# Designing a minibinder for a Sphingomonas response regulator

The target is a response regulator from Sphingomonas, or possibly one domain of it. The binder is a 66-residue miniprotein with two helices joined by a loop.

Target sequence: MRNGYGNTILVVDDEERIRSIIGEHLDECGFKTVLACNGDDALLLVKKCPEIDLIITDVKMPGILNGFDFIESALASRPTLRTIIMSGFTDEAETRRHVAQRFLIKPFTMSYLENEVYGLLEIDS

Starting binder: QSPMERRYEELLKEQAKFKAAVARDRKARGPAARKGRPTAMEKDADLKEIFLEQLQAEIEEVKAQQ

The target's site includes Arg17, Ile18, Ile21, His25, Glu28 and Met110 in helices, with Lys60, Phe89 and the stretch from Lys106 to Thr109 in loops.

All structures and binding effects here are computed, not measured. Each mutant is built from and compared with the reference, the best design so far, beginning with the starting binder. Mutations are always in the binder.

## 1. Glu53 to Leu

Problem: Does changing Glu53 to Leu gain or lose affinity?

Solution: Neither; predicted affinity is about the same, and the reference stays. On helix 2, Glu53 forms a salt bridge with target Arg17, which leucine only grazes. That bridge appears dispensable.

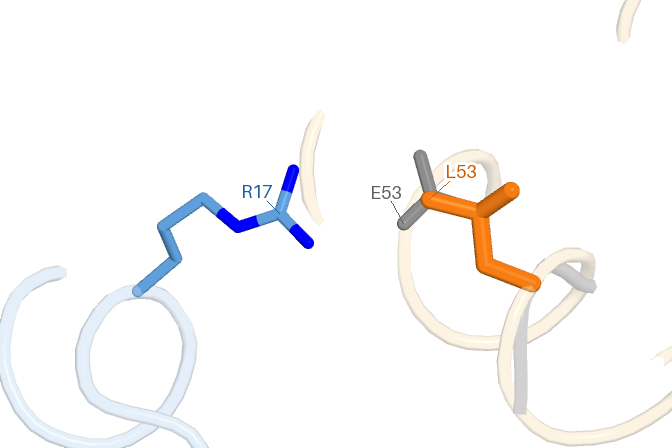
Glu53 to Leu beside target Arg17, with the old side chain gray, the new one orange and target residues blue. The close-ups each come from a single predicted structure, whose polar contacts are dashed; a bond that most other predictions lack is treated as absent in the text.

## 2. Lys48 to Asp, Phe51 to Leu, Glu58 to Arg

Problem: How do Lys48 to Asp, Phe51 to Leu and Glu58 to Arg affect recognition of the target?

Solution: Predicted recognition suffers greatly. All three lie on helix 2. Phe51 packs against target Ile18, Lys106, Pro107 and Phe108, while the smaller leucine keeps only Lys106 and Pro107. Asp48 brushes target Thr109 instead of Pro107, and Arg58 gains a salt bridge to target Asp91, but the binder shifts. Lost aromatic packing is a plausible cause, though no mutation is tested alone.

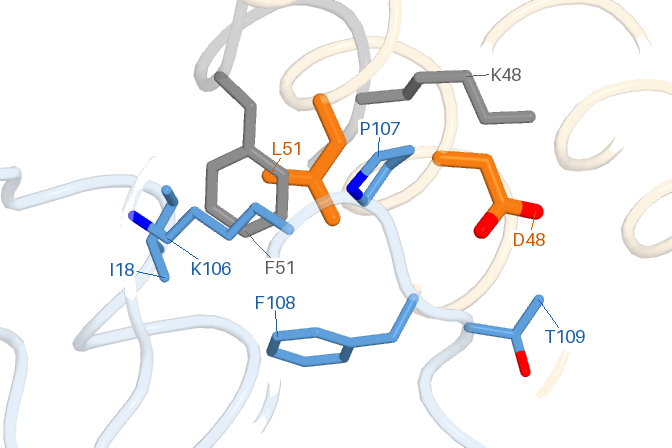
Phe51 to Leu and Lys48 to Asp, with target Ile18 and Lys106 to Thr109.

## 3. Arg37 to Tyr

Problem: Rate Arg37 to Tyr as positive, negative or null for affinity.

Solution: Negative, by prediction. From the binder's loop, Arg37 packs against target Glu28 and forms a salt bridge with it. Neutral tyrosine makes no lasting contact, suggesting that this acidic edge favors a positive partner.

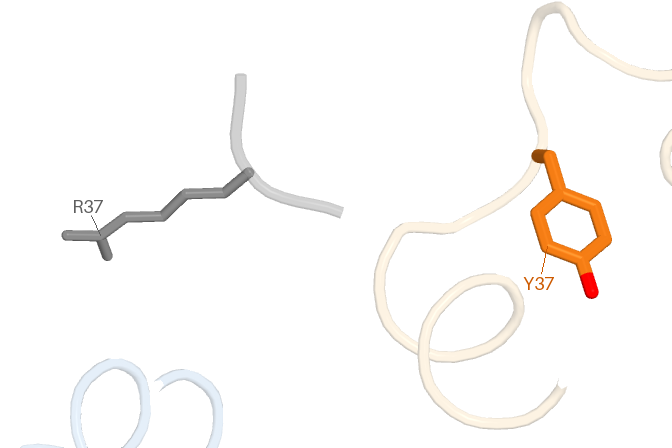
Arg37 to Tyr, with the old binder laid onto the new pose and no target residue near enough to draw.

## 4. Leu47 to Pro

Problem: Does the Leu47 to Pro mutant retain less affinity than the reference?

Solution: Yes, far less is predicted. Leu47 sits against the target's hydrophobic Ile18, Ile21 and Met110. The mutant cannot be placed reliably, so its contacts are unknown. Proline probably both removes this packing and disturbs helix 2, since it lacks a backbone amide hydrogen.

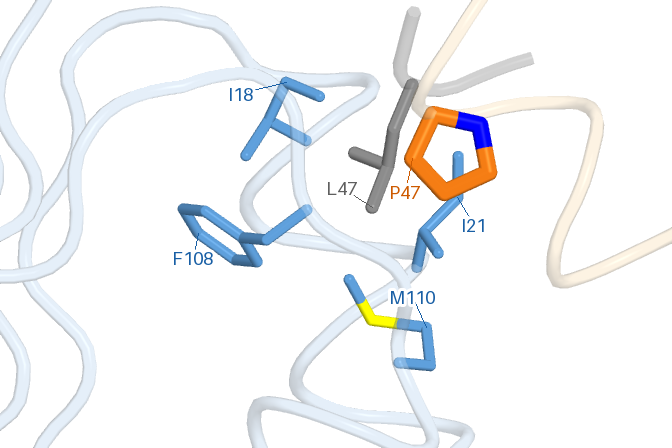
Leu47 to Pro, with target Ile18, Ile21, Phe108 and Met110.

## 5. Asp46 to Ser

Problem: Would changing Asp46 to Ser weaken binding?

Solution: No, the mutant is expected to bind about as well, and is not carried forward. Both side chains just skim target Ile21 from helix 2, so the charge here seems to matter little.

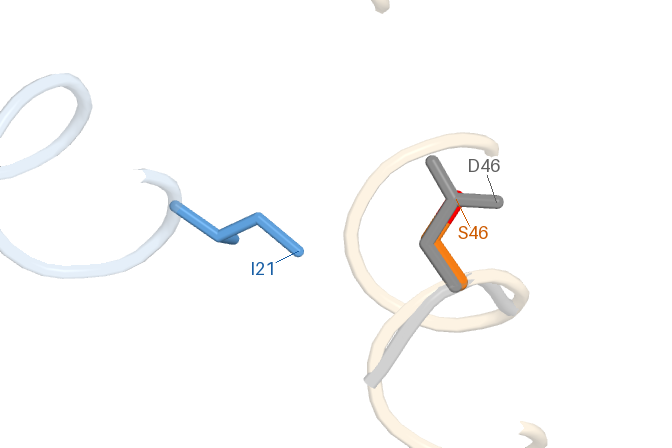
Asp46 to Ser beside target Ile21.

## 6. Lys43 to Tyr

Problem: Would the Lys43 to Tyr mutant be preferred over the reference?

Solution: No, the reference is predicted to bind far better. Lys43, on helix 2, packs against target Ile21, His25 and Met110, hydrogen bonds to His25 and forms a salt bridge with Glu28. Tyrosine keeps Ile21 and hydrogen bonds to target Glu24 and Glu28, but loses His25, Met110 and the charge pairing. The new bonds apparently cannot compensate.

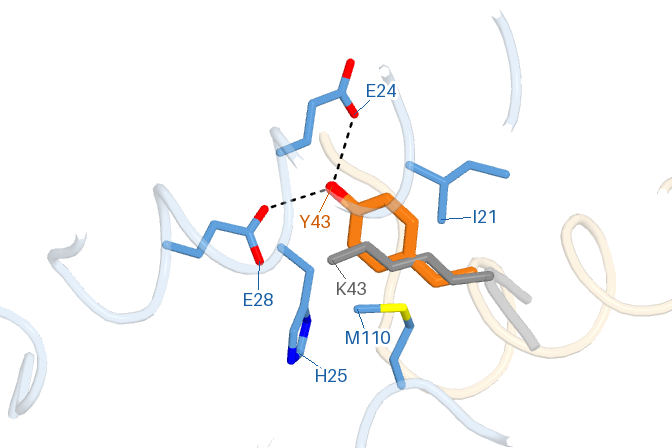
Lys43 to Tyr, with target Ile21, Glu24, His25, Glu28 and Met110.

## 7. Lys43 to His

Problem: Does changing Lys43 to His gain or lose affinity?

Solution: It loses predicted affinity. Histidine still packs against target Ile21 and His25, but gives up Met110, the hydrogen bond and the salt bridge. Shorter and mostly neutral, it probably lacks the reach and charge that make lysine fit.

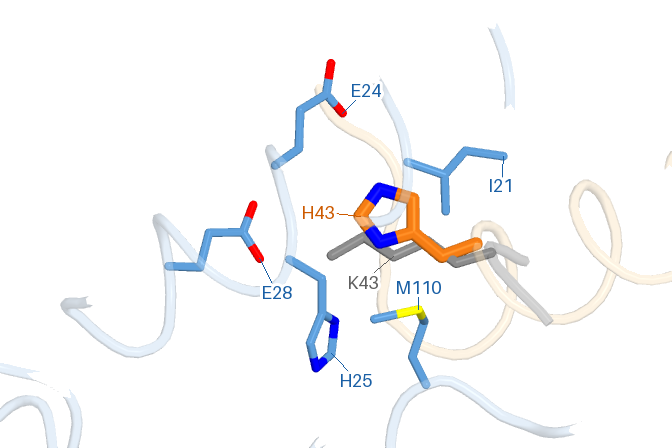
Lys43 to His, with target Ile21, His25, Glu28 and Met110.

## 8. Glu10 to Arg, Lys43 to Tyr, Lys48 to Leu

Problem: What do Glu10 to Arg, Lys43 to Tyr and Lys48 to Leu do to recognition?

Solution: Recognition suffers in the prediction. The binder shifts: Tyr43 now lies against target Gly88, Phe89 and Lys106, and Leu48 moves from near Pro107 onto Arg17 and Ile18. Position 10, on helix 1, has no stable contact either way. Losing Lys43 may contribute, but the altered pose obscures each mutation's share.

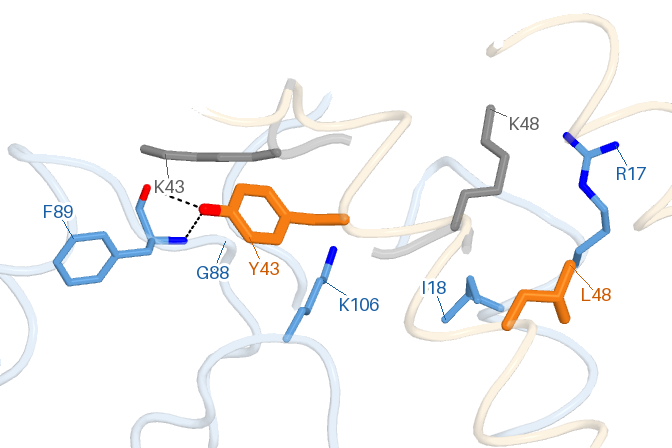
Lys43 to Tyr and Lys48 to Leu, with the old binder laid onto the new pose, near target Arg17, Ile18, Phe89 and Lys106.

## 9. Glu58 to Gln

Problem: Is Glu58 to Gln positive, negative or null for affinity?

Solution: Most likely null, according to the prediction, so the reference stands. Glu58, on helix 2, lightly touches target Lys60 and Phe89. Glutamine's amide hydrogen bonds to the Phe89 backbone, with no evident benefit.

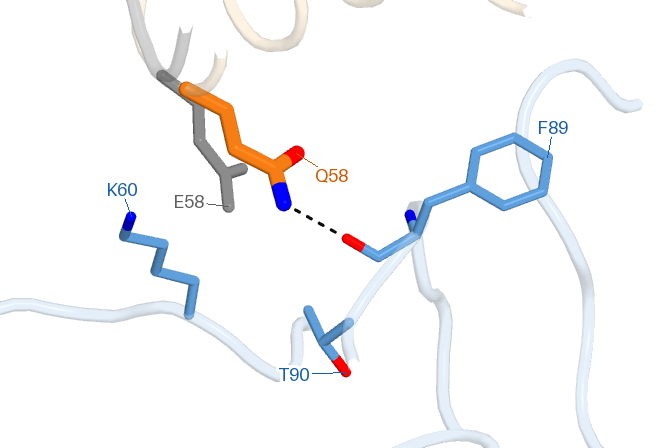
Glu58 to Gln, with target Lys60, Phe89 and Thr90.

## 10. Lys43 to Phe

Problem: Does the Lys43 to Phe mutant hold less affinity than the reference?

Solution: Yes, much less, as modelled. The ring packs against target Ile21 and Glu24 but cannot replace lysine's bonds to His25 and Glu28. Together with tyrosine and histidine, this suggests that the position needs a flexible, positive side chain.

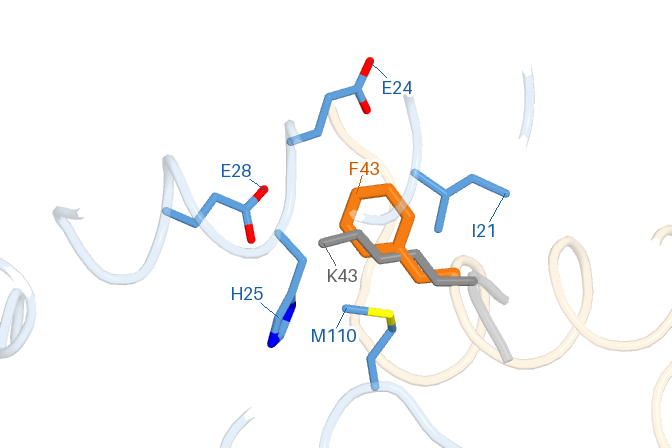
Lys43 to Phe, with target Ile21, Glu24, His25 and Glu28.

## 11. Leu11 to Trp, Lys48 to Phe, Glu53 to Trp

Problem: Would Leu11 to Trp, Lys48 to Phe and Glu53 to Trp weaken binding?

Solution: Yes, weaker binding is expected. Position 11, on helix 1, trades target Phe89 for Pro107. Phe48 packs against target Pro107 and Phe108, and Trp53 gives up the salt bridge to Arg17. Meanwhile, binder Phe18 loses target Pro107 and binder Lys43 loses Met110. The added bulk may displace useful contacts, though no single ring can be blamed.

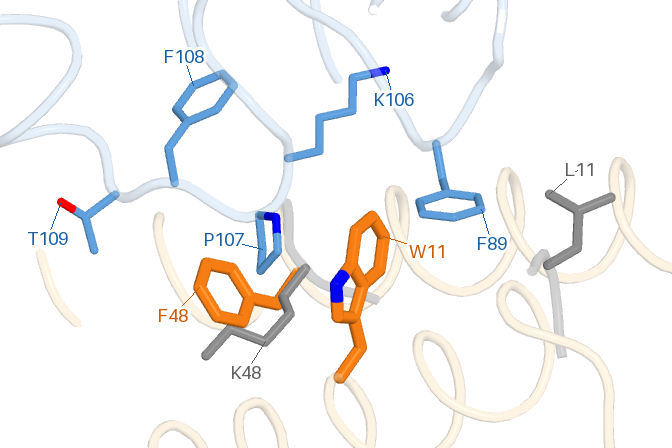
Lys48 to Phe and Leu11 to Trp, with target Phe89, Pro107 and Phe108.

## 12. Asp44 to Glu

Problem: Would the Asp44 to Glu mutant be favored for engaging the target?

Solution: No, the reference binds better in the prediction. Asp44, on helix 2, packs against target Thr109 and hydrogen bonds to the Met110 backbone. Glutamate keeps both, but neighboring Lys43 leaves target Ile21 and His25 and gains a salt bridge to Glu24. One extra methylene seems enough to upset the local fit.

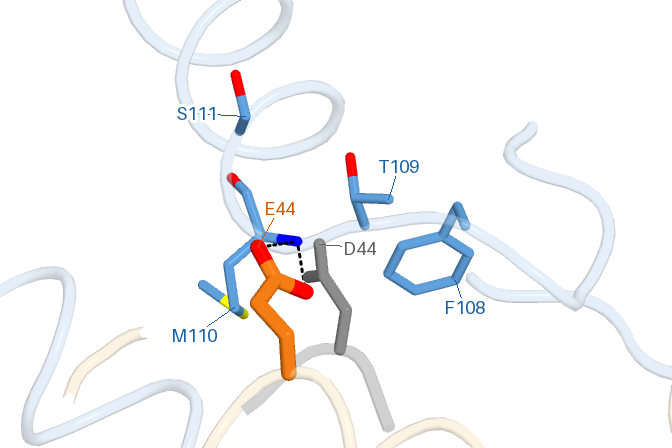
Asp44 to Glu, with target Phe108, Thr109, Met110 and Ser111.

## 13. Lys43 to Ala, Leu47 to Arg, Glu53 to Lys

Problem: Is affinity gained or lost with Lys43 to Ala, Leu47 to Arg and Glu53 to Lys?

Solution: A large loss is predicted, and no dependable binding arrangement emerges. Judging from the reference, alanine removes the bonds to target His25 and Glu28, arginine brings charge to a hydrophobic patch, and lysine faces the like-charged target Arg17. Any of these could contribute.

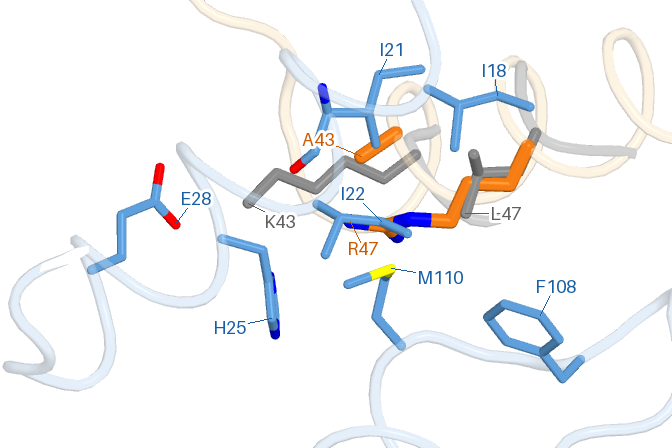
Leu47 to Arg and Lys43 to Ala, laid onto the earlier design's pose, with target Ile18, Ile21, His25, Glu28 and Met110.

## 14. Asp44 to Leu

Problem: How does Asp44 to Leu affect recognition?

Solution: Computed recognition is far poorer. Leucine still packs against target Thr109 but cannot accept the hydrogen bond from the Met110 backbone. Binder Lys43 again loses its packing on target Ile21 and its bond to His25. Taken with the glutamate result, this suggests that both short length and polarity matter.

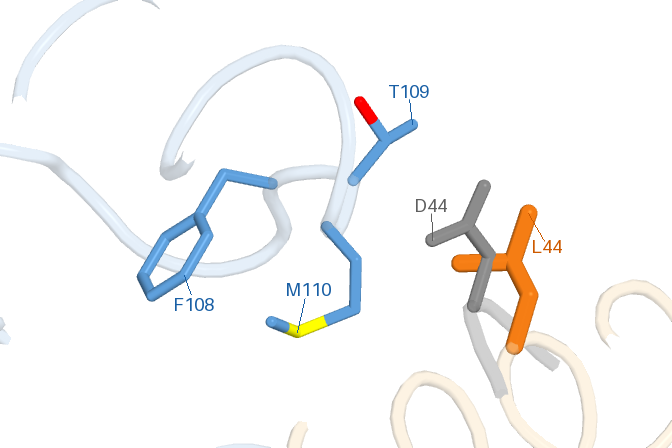
Asp44 to Leu, with target Phe108, Thr109 and Met110.

## 15. Glu14 to Gln

Problem: Rate Glu14 to Gln as positive, negative or null for affinity.

Solution: Positive, by prediction, and this mutant becomes the reference. Glu14, on helix 1, has no lasting contact, while glutamine grazes target Phe89. Binder Phe18, Gln54 and Leu55 now pack against that ring too. Removing a charge may ease this packing, but similar contacts appear in poorer mutants, so they do not fully explain the gain.

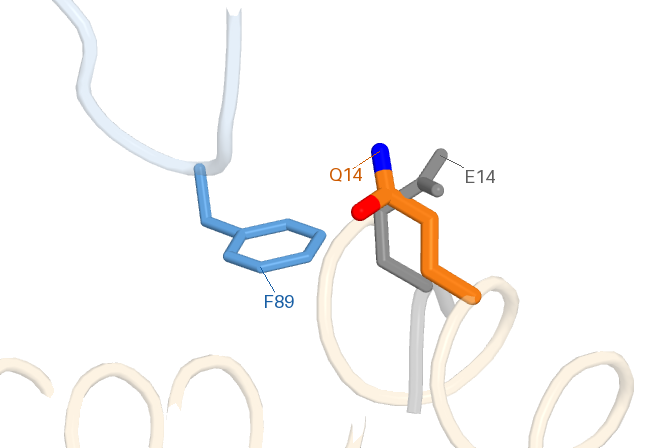
Glu14 to Gln beside target Phe89.

## 16. Glu10 to Met, Phe18 to Tyr, Phe51 to Trp

Problem: With Glu10 to Met, Phe18 to Tyr and Phe51 to Trp, does the binder retain less affinity than the reference?

Solution: No, it is predicted to hold more, and all three are carried forward. On helix 1, Met10 packs against target Thr90, where glutamate had no stable contact. Tyr18 keeps target Phe89 and Pro107 and hydrogen bonds to the Lys106 backbone, a bond phenylalanine's ring cannot make. Trp51 trades target Ile18 for Phe89 while keeping Lys106 to Phe108.

Binder Arg7 loses its contacts with target Phe89, Thr90 and Asp91 and ends up near the like-charged Lys60. Fuller coverage of the target's loops may outweigh this, but the credit belongs to the set.

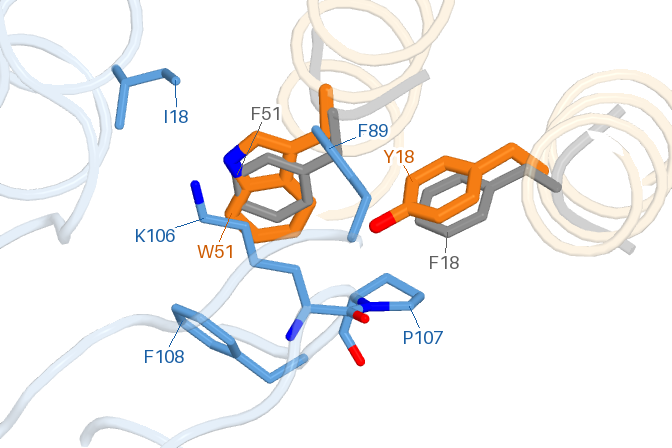
Phe51 to Trp and Phe18 to Tyr, with target Ile18, Phe89 and Lys106 to Phe108.

## 17. Arg7 to Lys, Leu55 to Met, Glu61 to Asp

Problem: Would the mutant with Arg7 to Lys, Leu55 to Met and Glu61 to Asp bind less well than the reference?

Solution: Yes, less well, as modelled. Lys7, on helix 1, keeps a positive charge near target Lys60. On helix 2, Met55 packs against target Phe89 as leucine does, but Asp61 loses the salt bridge to Lys60. Aspartate's shorter reach is a likely cause, though it is not tested separately.

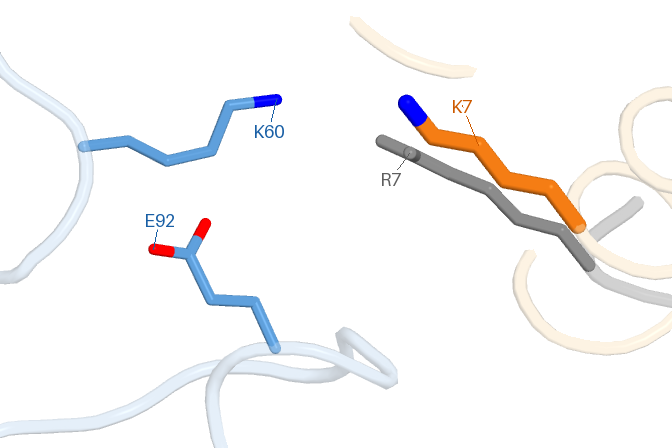
Arg7 to Lys, with target Lys60 and Glu92.

## What this target wants from a binder

The best design is mutant 16, carrying Glu10 to Met, Glu14 to Gln, Phe18 to Tyr and Phe51 to Trp. It is predicted to bind far better than the start, with a confidently modelled interface.

Final binder: QSPMERRYEMLLKQQAKYKAAVARDRKARGPAARKGRPTAMEKDADLKEIWLEQLQAEIEEVKAQQ

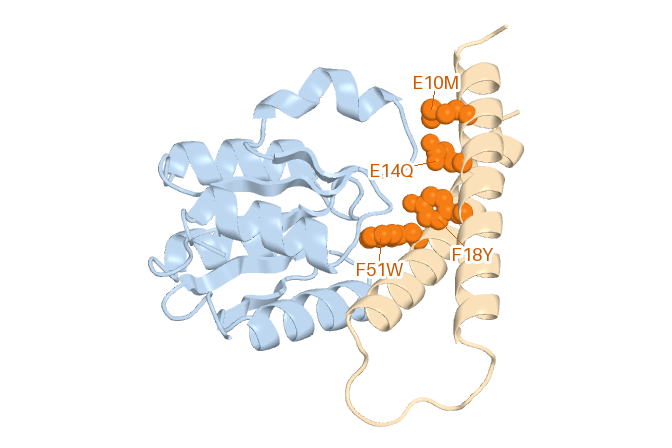
The final complex, with the target pale blue, the binder pale orange and side chains that differ from the start as orange spheres.

The predictions favor a firm anchor on helix 2: Lys43 for target His25 and Glu28, a short Asp44 for the Met110 backbone, and hydrophobic Leu47 against Ile18, Ile21 and Met110. Positive Arg37 supports it by also pairing with Glu28.

Around target Phe89, Thr90 and Lys106 to Phe108, they favor neutral Gln14 and the combination of Met10, Tyr18 and Trp51. Glu61 is probably worth keeping for target Lys60, while positions 46, 53 and 58 tolerate the single mutations tried.

They argue against rings at 43, longer or nonpolar side chains at 44, proline at 47 and losing the charge at 37. Shrinking residue 51 and adding several bulky rings at once also look unfavorable, though that evidence comes only from combined mutations.